Substitutions in a minibinder against a halobacterial N-acetyltransferase

The target is an N-acetyltransferase from Halobacteria: MTDLAIVELGPEDADDYLELYRGFEWWADRDRANVERALEHTPLAVGLREAGELVAAARTLTDFVYYAKVYDVVVAESRRGEGFGARLMEAVTETAALDSVDVLELRCREGLVPFYEGAGFEVDDVRADVDGHDEAFVTMNYQR

The starting binder is: MTAEERAEKLAKVLRAQIEDARELGEEDELLDDLKYAIVISMYGLGVYIEENPDEEIKELLKEAYEIVKKDYKEKSKETLRGYYFGFKF

Predicted starting complex, target first:
């Protein structure tokens, strides 16, 4: 595992985050203005940079008191399988910015449950076929 | 981060959220997602001002409340699965 710089992302990082979205079919159509706006609305966004390259990122919507919801967890397409996802989730769950927060919540596709369990999250609720998708969405929680 | 630094981040974020919510109009489908985000920011600032009175933050919270008021208790419930208490502004 290569050492990485853990960074906080802001609207100025919109181009880099946009490139990460391009690696996912369901996010490939996001545009720069909306990515910048989303980051402006995001109290805490965490990224991993290797030699200046943004290789992984996640956004959190949080009150900085009790609750954080983790969104848009993404690893650069060309860098998958190198452990950056696990490292990102460690950065998110361990960040001092969320020291006051009791619980982190996320939703993921069922196939990703083992990954998030490896990061310390536990399944809370399963909703099969709620949106007409083939795969169930799962709510998972990390108690801090 | 200190409590003051977290409040500053939330206030900046909430101001941006309010500005964009006003531009979306009531028929925009994205407004519901933005109202959810607004309620979370409001809660954090509400807790902060209980011990750190701040008139600018109080006015900001009143502006935010006007955007979300019909949905406020429902959105608060969604964030903490029934543990989230409401604010009075």
């Amino acid at each position: 595992m290569t050492d990485l710089a853990i960074v906080e992302l802001g609207p100025e990082d919109a181009d880099d985050y946009l490139e990460l979205y391009r690696g996912f079919e369901w996010w490939a159509d996001r545009d720069r203005a909306n990515v910048e706006r989303a980051l402006e609305h995001t109290p805490l966004a965490v990224g991993l940079r290797e030699a200046g390259e943004l290789v992984a990122a996640a956004r959190t919507l949080t009150d900085f008191v009790y609750y954080a919801k983790v969104y848009d967890v993404v690893v650069a397409e060309s860098r998958r399988g190198e452990g950056f996802g696990a490292r990102l989730m460690e950065a998110v769950t361990e960040t001092a910015a969320l020291d006051s927060v009791d619980v982190l919540e996320l939703r993921c596709r069922e196939g990703l449950v083992p990954f998030y369990e490896g990061a310390g999250f536990e399944v809370d609720d399963v909703r099969a076929d709620v949106d007409g998708h083939d795969e169930a969405f799962v709510t998972m929680n990390y108690q801090r | 981060m200190t409590a003051e630094e977290r409040a500053e981040k939330l206030a900046k974020v909430l101001r941006a959220q309010i500005e964009d919510a006003r531009e979306l109009g009531e028929e925009d489908e994205l407004l519901d997602d933005l109202k959810y985000a607004i309620v979370i920011s409001m809660y954090g600032l509400g807790v902060y001002i209980e011990e750190n009175p701040d008139e600018e933050i109080k006015e900001l919270l009143k502006e935010a409340y006007e955007i979300v008021k019909k949905d406020y208790k429902e959105k608060s419930k969604e964030t903490l699965r029934g543990y989230y208490f409401g604010f009075k502004f």

All structures and changes in binding described here are computed, not measured.

Binder Tyr83, in a loop, has no steady target contact. My budget covers only variants that improve binding, so does Y83R qualify?

Result: It does; predicted binding rises, and this becomes the reference, the design later variants build on and are compared with. Arg83 lies against target Tyr66 and hydrogen-bonds to it, perhaps outweighing binder Tyr43's lost contact there.

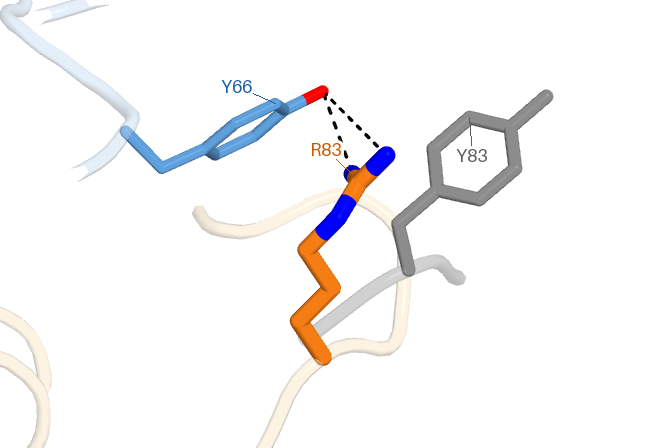
Y83R, with the old side chain in gray, the new in orange and target Tyr66 in blue. Dashes in these pictures mark polar contacts in a single prediction; some don't hold up in repeat predictions, and the text doesn't count them.

Binder Val13, in helix 1, rests against target His41 and Pro43. Does V13S leave binding intact?

Result: No, it severely impairs predicted binding. Serine reaches both residues but probably buries less nonpolar surface. Contacts with target Val65 and Tyr66 also suffer.

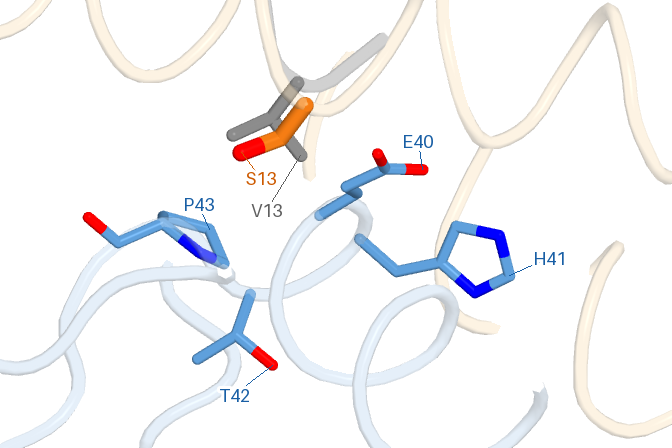
V13S beside target Glu40, His41, Thr42 and Pro43.

Binder Val47, in helix 2, touches target Val65. May I ask whether V47Y is bad news for binding?

Result: Neither good nor bad, by prediction, so the reference stands. Tyrosine also reaches target Tyr66, but the binder shifts and its Tyr43 leaves target Asp63 and Val65, possibly cancelling the gain.

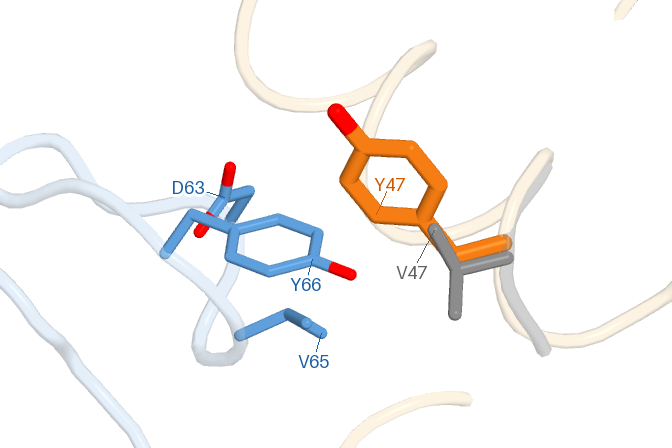
V47Y beside target Asp63, Val65 and Tyr66.

Binder Val13 meets target His41 and Pro43, while Leu80, in binder helix 3, meets target Tyr67. Quick question: do V13H and L80Y improve binding?

Result: No, modelled binding is far worse. His13 hydrogen-bonds to the backbone of target Glu40 and Thr42, and Tyr80 to target Asp63, but binder Tyr43 and Arg83 lose interactions. The two substitutions' effects cannot be separated here.

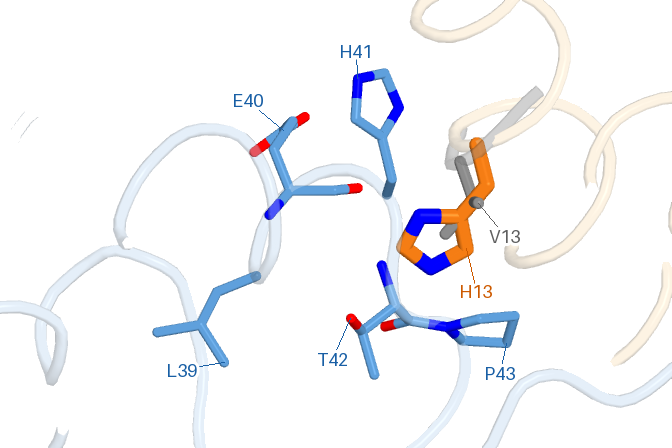
V13H beside target Leu39 through Pro43.

In binder helix 1, Arg6 touches target Phe64, and Gln17 hydrogen-bonds to target His41's backbone. If only improvements are affordable, does R6H with Q17T qualify?

Result: It doesn't; predicted binding falls sharply, and no reliable bound arrangement emerges. Threonine may be too short for that hydrogen bond, though either substitution could be responsible.

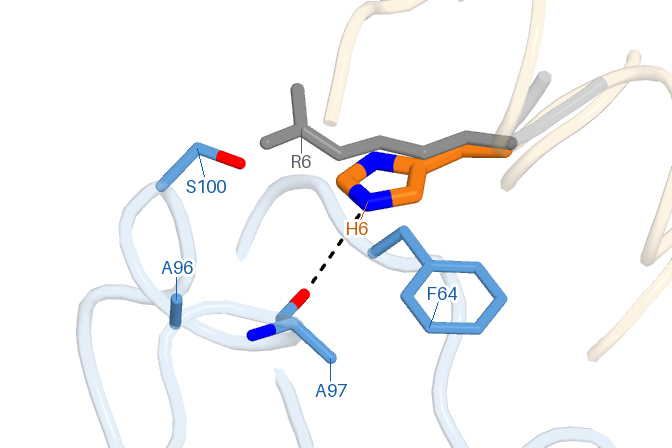
R6H near target Phe64, Ala96, Ala97 and Ser100.

Lys9, in binder helix 1, forms a salt bridge with target Glu8 and touches Phe64; binder loop residue Arg81 grazes target Tyr66, Asp124 and Asn141. Does binding survive K9W with R81K?

Result: No, it is predicted to suffer badly, and the binder cannot be placed confidently. Tryptophan cannot form the salt bridge, a plausible but unisolated cause.

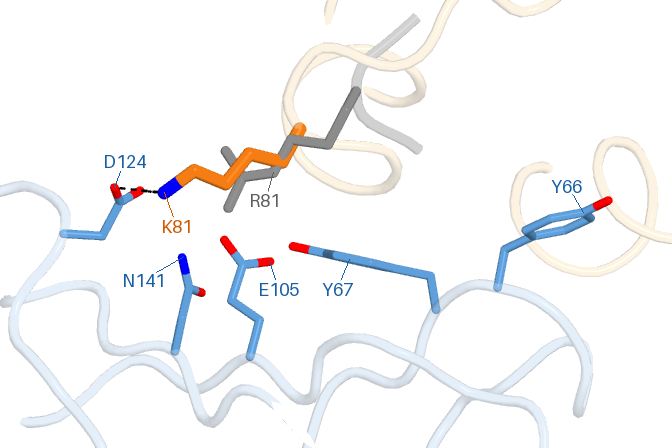
R81K near target Tyr66, Glu105, Asp124 and Asn141.

Binder Lys9 contacts target Glu8 and Phe64, and binder Val47 contacts target Val65. Would you mind telling me whether K9R with V47Y is bad news?

Result: It's good news for predicted binding, and both enter the reference. Arg9 keeps lysine's contacts and adds target Pro43, including a backbone hydrogen bond; Tyr47 covers target Asp63, Val65 and Tyr66. Since V47Y alone was neutral, arginine's reach probably matters, by itself or in combination.

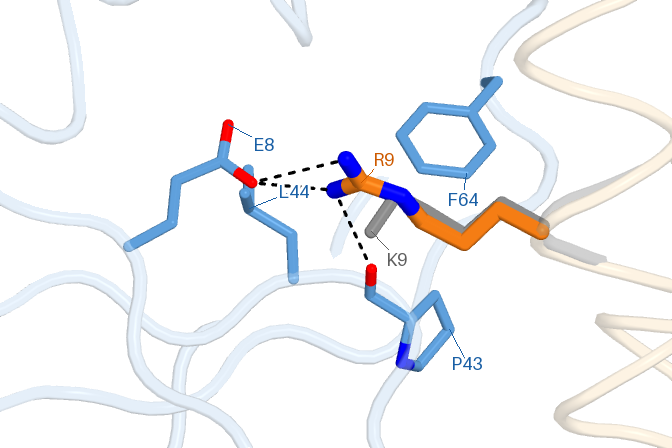
K9R near target Glu8, Pro43, Leu44 and Phe64.

Binder Gly44, in helix 2, just brushes target Asp63. Briefly, does G44A make binding better?

Result: No, computed binding is much worse, with no dependable placement. There may be no room for even a methyl group.

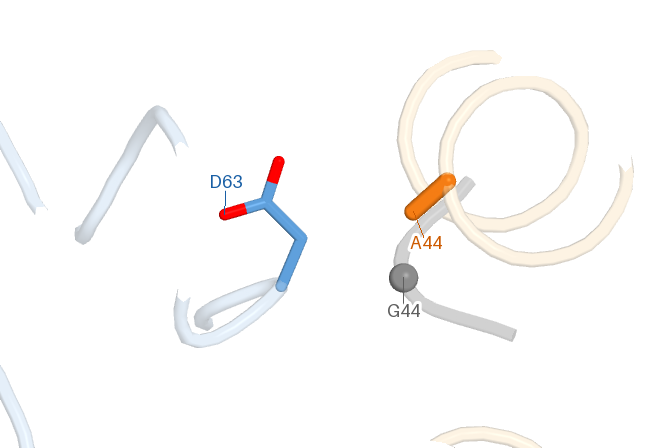
G44A beside target Asp63.

Binder Tyr47 covers target Asp63, Val65 and Tyr66, while binder Arg83 now lacks a steady partner. Does Y47K with R83Y earn a place in a budget reserved for improvements?

Result: It doesn't; predicted binding drops. Tyr83 touches target Tyr66, but Lys47 retains only Val65. Losing the broad ring at 47 or the charge at 83 could contribute.

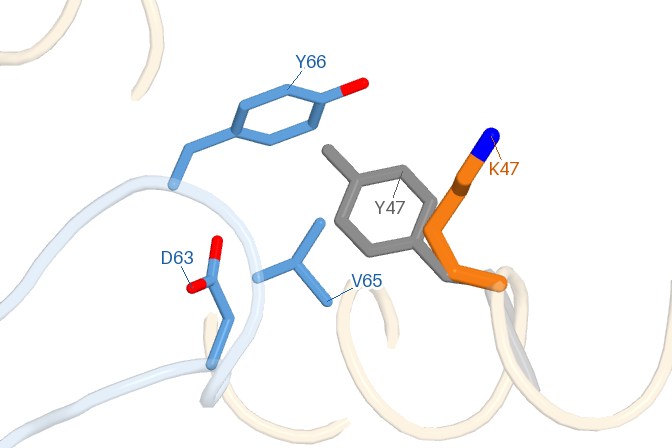
Y47K beside target Asp63, Val65 and Tyr66.

Binder Asp33, in helix 2, makes no lasting target contact. Does D33Y leave binding intact?

Result: Yes, and it improves predicted binding, becoming the reference. Tyr33 hydrogen-bonds to target Arg59 and lies against Leu61 and Tyr71, so both ring and hydroxyl seem useful. The binder shifts, and its Asp20 loses a salt bridge to target Arg37.

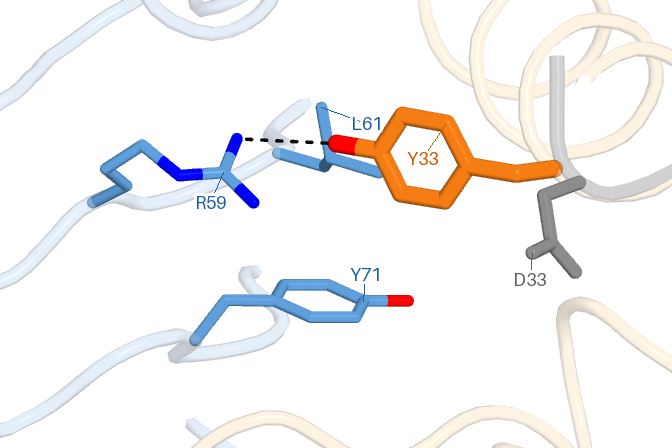
D33Y among target Arg59, Leu61 and Tyr71.

Binder Val13 now touches target His41, Thr42 and Pro43; binder loop residue Lys88 has no steady partner. Might I ask whether V13S with K88N is bad news?

Result: Yes, very bad for predicted binding, and no trustworthy complex emerges. The earlier V13S result makes serine the likelier cause.

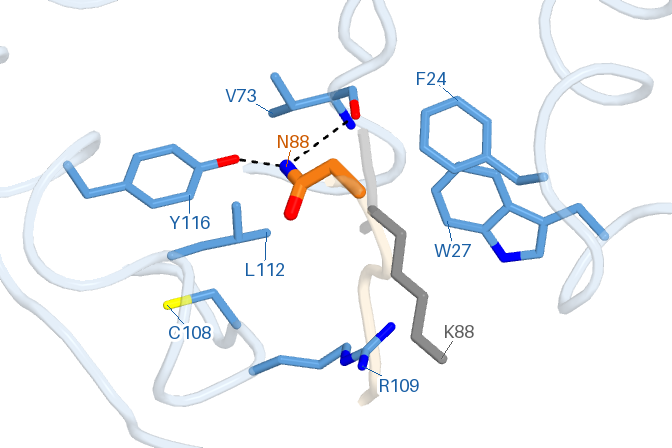
K88N with target Phe24, Trp27, Val73 and Arg109.

Binder Val13 still sits against target His41, Thr42 and Pro43. A quick one: does V13S alone improve this reference?

Result: No, modelled binding is far worse. Ser13 keeps only target Pro43, against which binder Arg9 no longer rests. Serine seems too small and polar for this site.

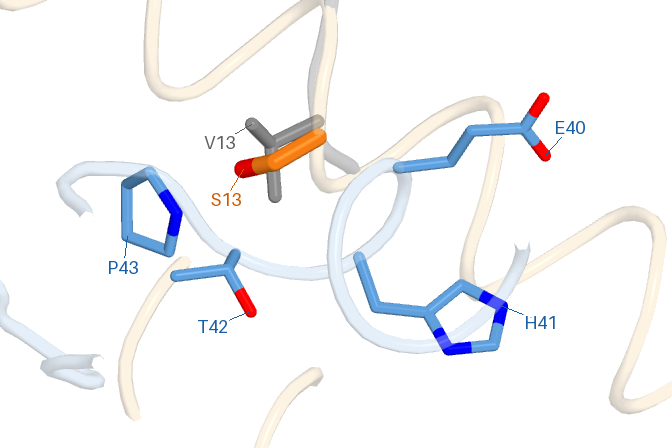
V13S beside target Glu40 through Pro43.

Binder Tyr43, in helix 2, now only grazes target Asp63, and binder Lys88 remains unengaged. Paying only for gains, should I take Y43N with K88N?

Result: No; predicted binding is flat, and the reference stays. Asn43 brushes target Asp63, and Asn88 target Asp72 and Arg109, suggesting that neither position contributes much.

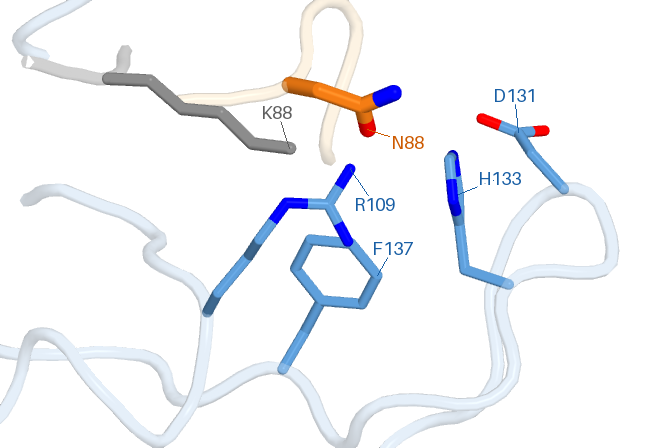
K88N near target Arg109, Asp131, His133 and Phe137, with the old binder laid onto the new pose.

Binder Gly44 skims target Asp63, and binder loop residue Gly86 has no stable contact. Do G44K and G86Y preserve binding?

Result: No, predicted binding is greatly impaired, and the binder's position is uncertain. Crowding at 44 would fit the G44A result, though G86Y may also hurt.

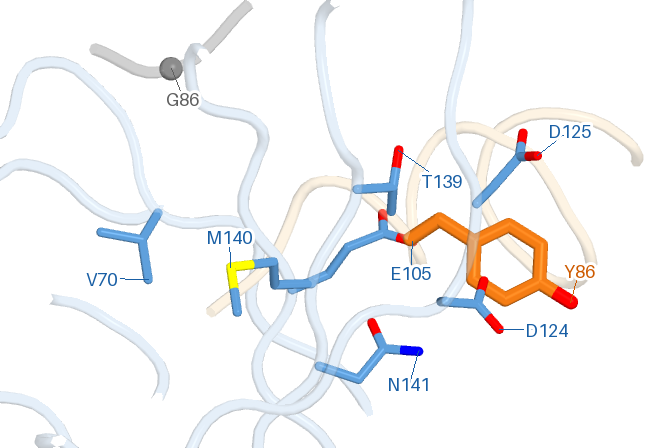
G86Y near target Val70, Glu105, Asp124 and Asn141, with the variant laid onto the earlier design's pose.

Binder Tyr36, in helix 2, touches target Leu61 and hydrogen-bonds to Tyr67; binder Tyr43 grazes target Asp63. If I may, is Y36L with Y43N bad news?

Result: No, it's good news: predicted binding rises, and both join the reference. Leu36 only brushes target Lys69 and Tyr71, and Asn43 target Asp63. However, the binder shifts, its Arg81 hydrogen-bonding to target Asn141 and its Arg83 forming a salt bridge with target Asp102. Smaller side chains may permit this settling, but neither substitution is tested alone.

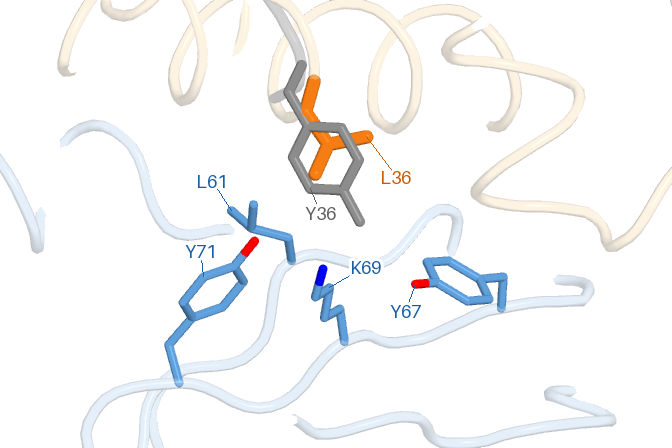
Y36L near target Leu61, Tyr67, Lys69 and Tyr71.

Binder Val13 lies against target His41, Thr42 and Pro43. In short, does V13H make binding better?

Result: No, expected binding weakens. Histidine keeps those contacts and adds hydrogen bonds to the backbone of target Glu40 and Thr42, so contacts don't explain the loss. Burying a larger, polar ring may be costly.

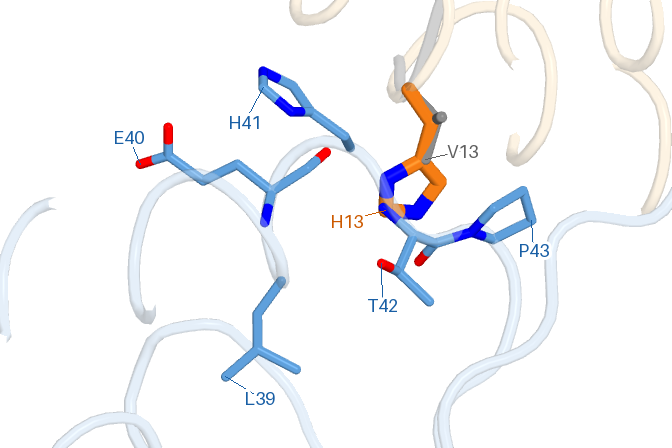
V13H beside target Leu39 through Pro43.

The best design carries K9R, D33Y, Y36L, Y43N, V47Y and Y83R. It has a confidently modelled interface and is predicted to bind far better than the start: MTAEERAERLAKVLRAQIEDARELGEEDELLDYLKLAIVISMNGLGYYIEENPDEEIKELLKEAYEIVKKDYKEKSKETLRGRYFGFKF

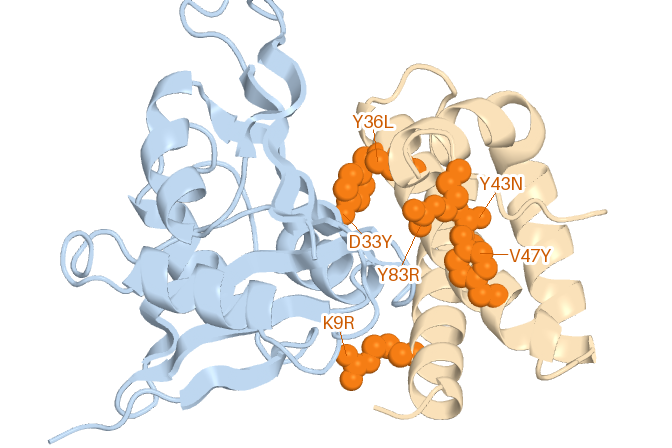
The final complex, with the target pale blue, the binder pale orange and the changed side chains as orange spheres.

What does this target want from a binder? Along binder helix 1, the predictions favor arginine at 9, reaching target Glu8 and Pro43, and compact, nonpolar valine at 13, against target His41 through Pro43. Binder Arg6 and Leu10 cover target Phe64, while binder Gln17 and Asp20 hydrogen-bond to target His41, though none of these four is tested alone.

On helix 2, they favor tyrosine at 33, facing target Arg59, Leu61 and Tyr71, and glycine at 44. Nonpolar binder Ala37 and Ile40 also cover target Leu61. Tyrosine suits 47 alongside Arg9, and the smaller Leu36 and Asn43 are favored as a pair. In the binder's loop, arginines at 81 and 83 complement the target's acidic Glu105, Asp124 and Asp102.

The predictions argue against serine or histidine at 13, added bulk at 44, and the pairs R6H with Q17T, K9W with R81K, and Y47K with R83Y. Extra hydrogen bonds alone do not ensure better predicted binding.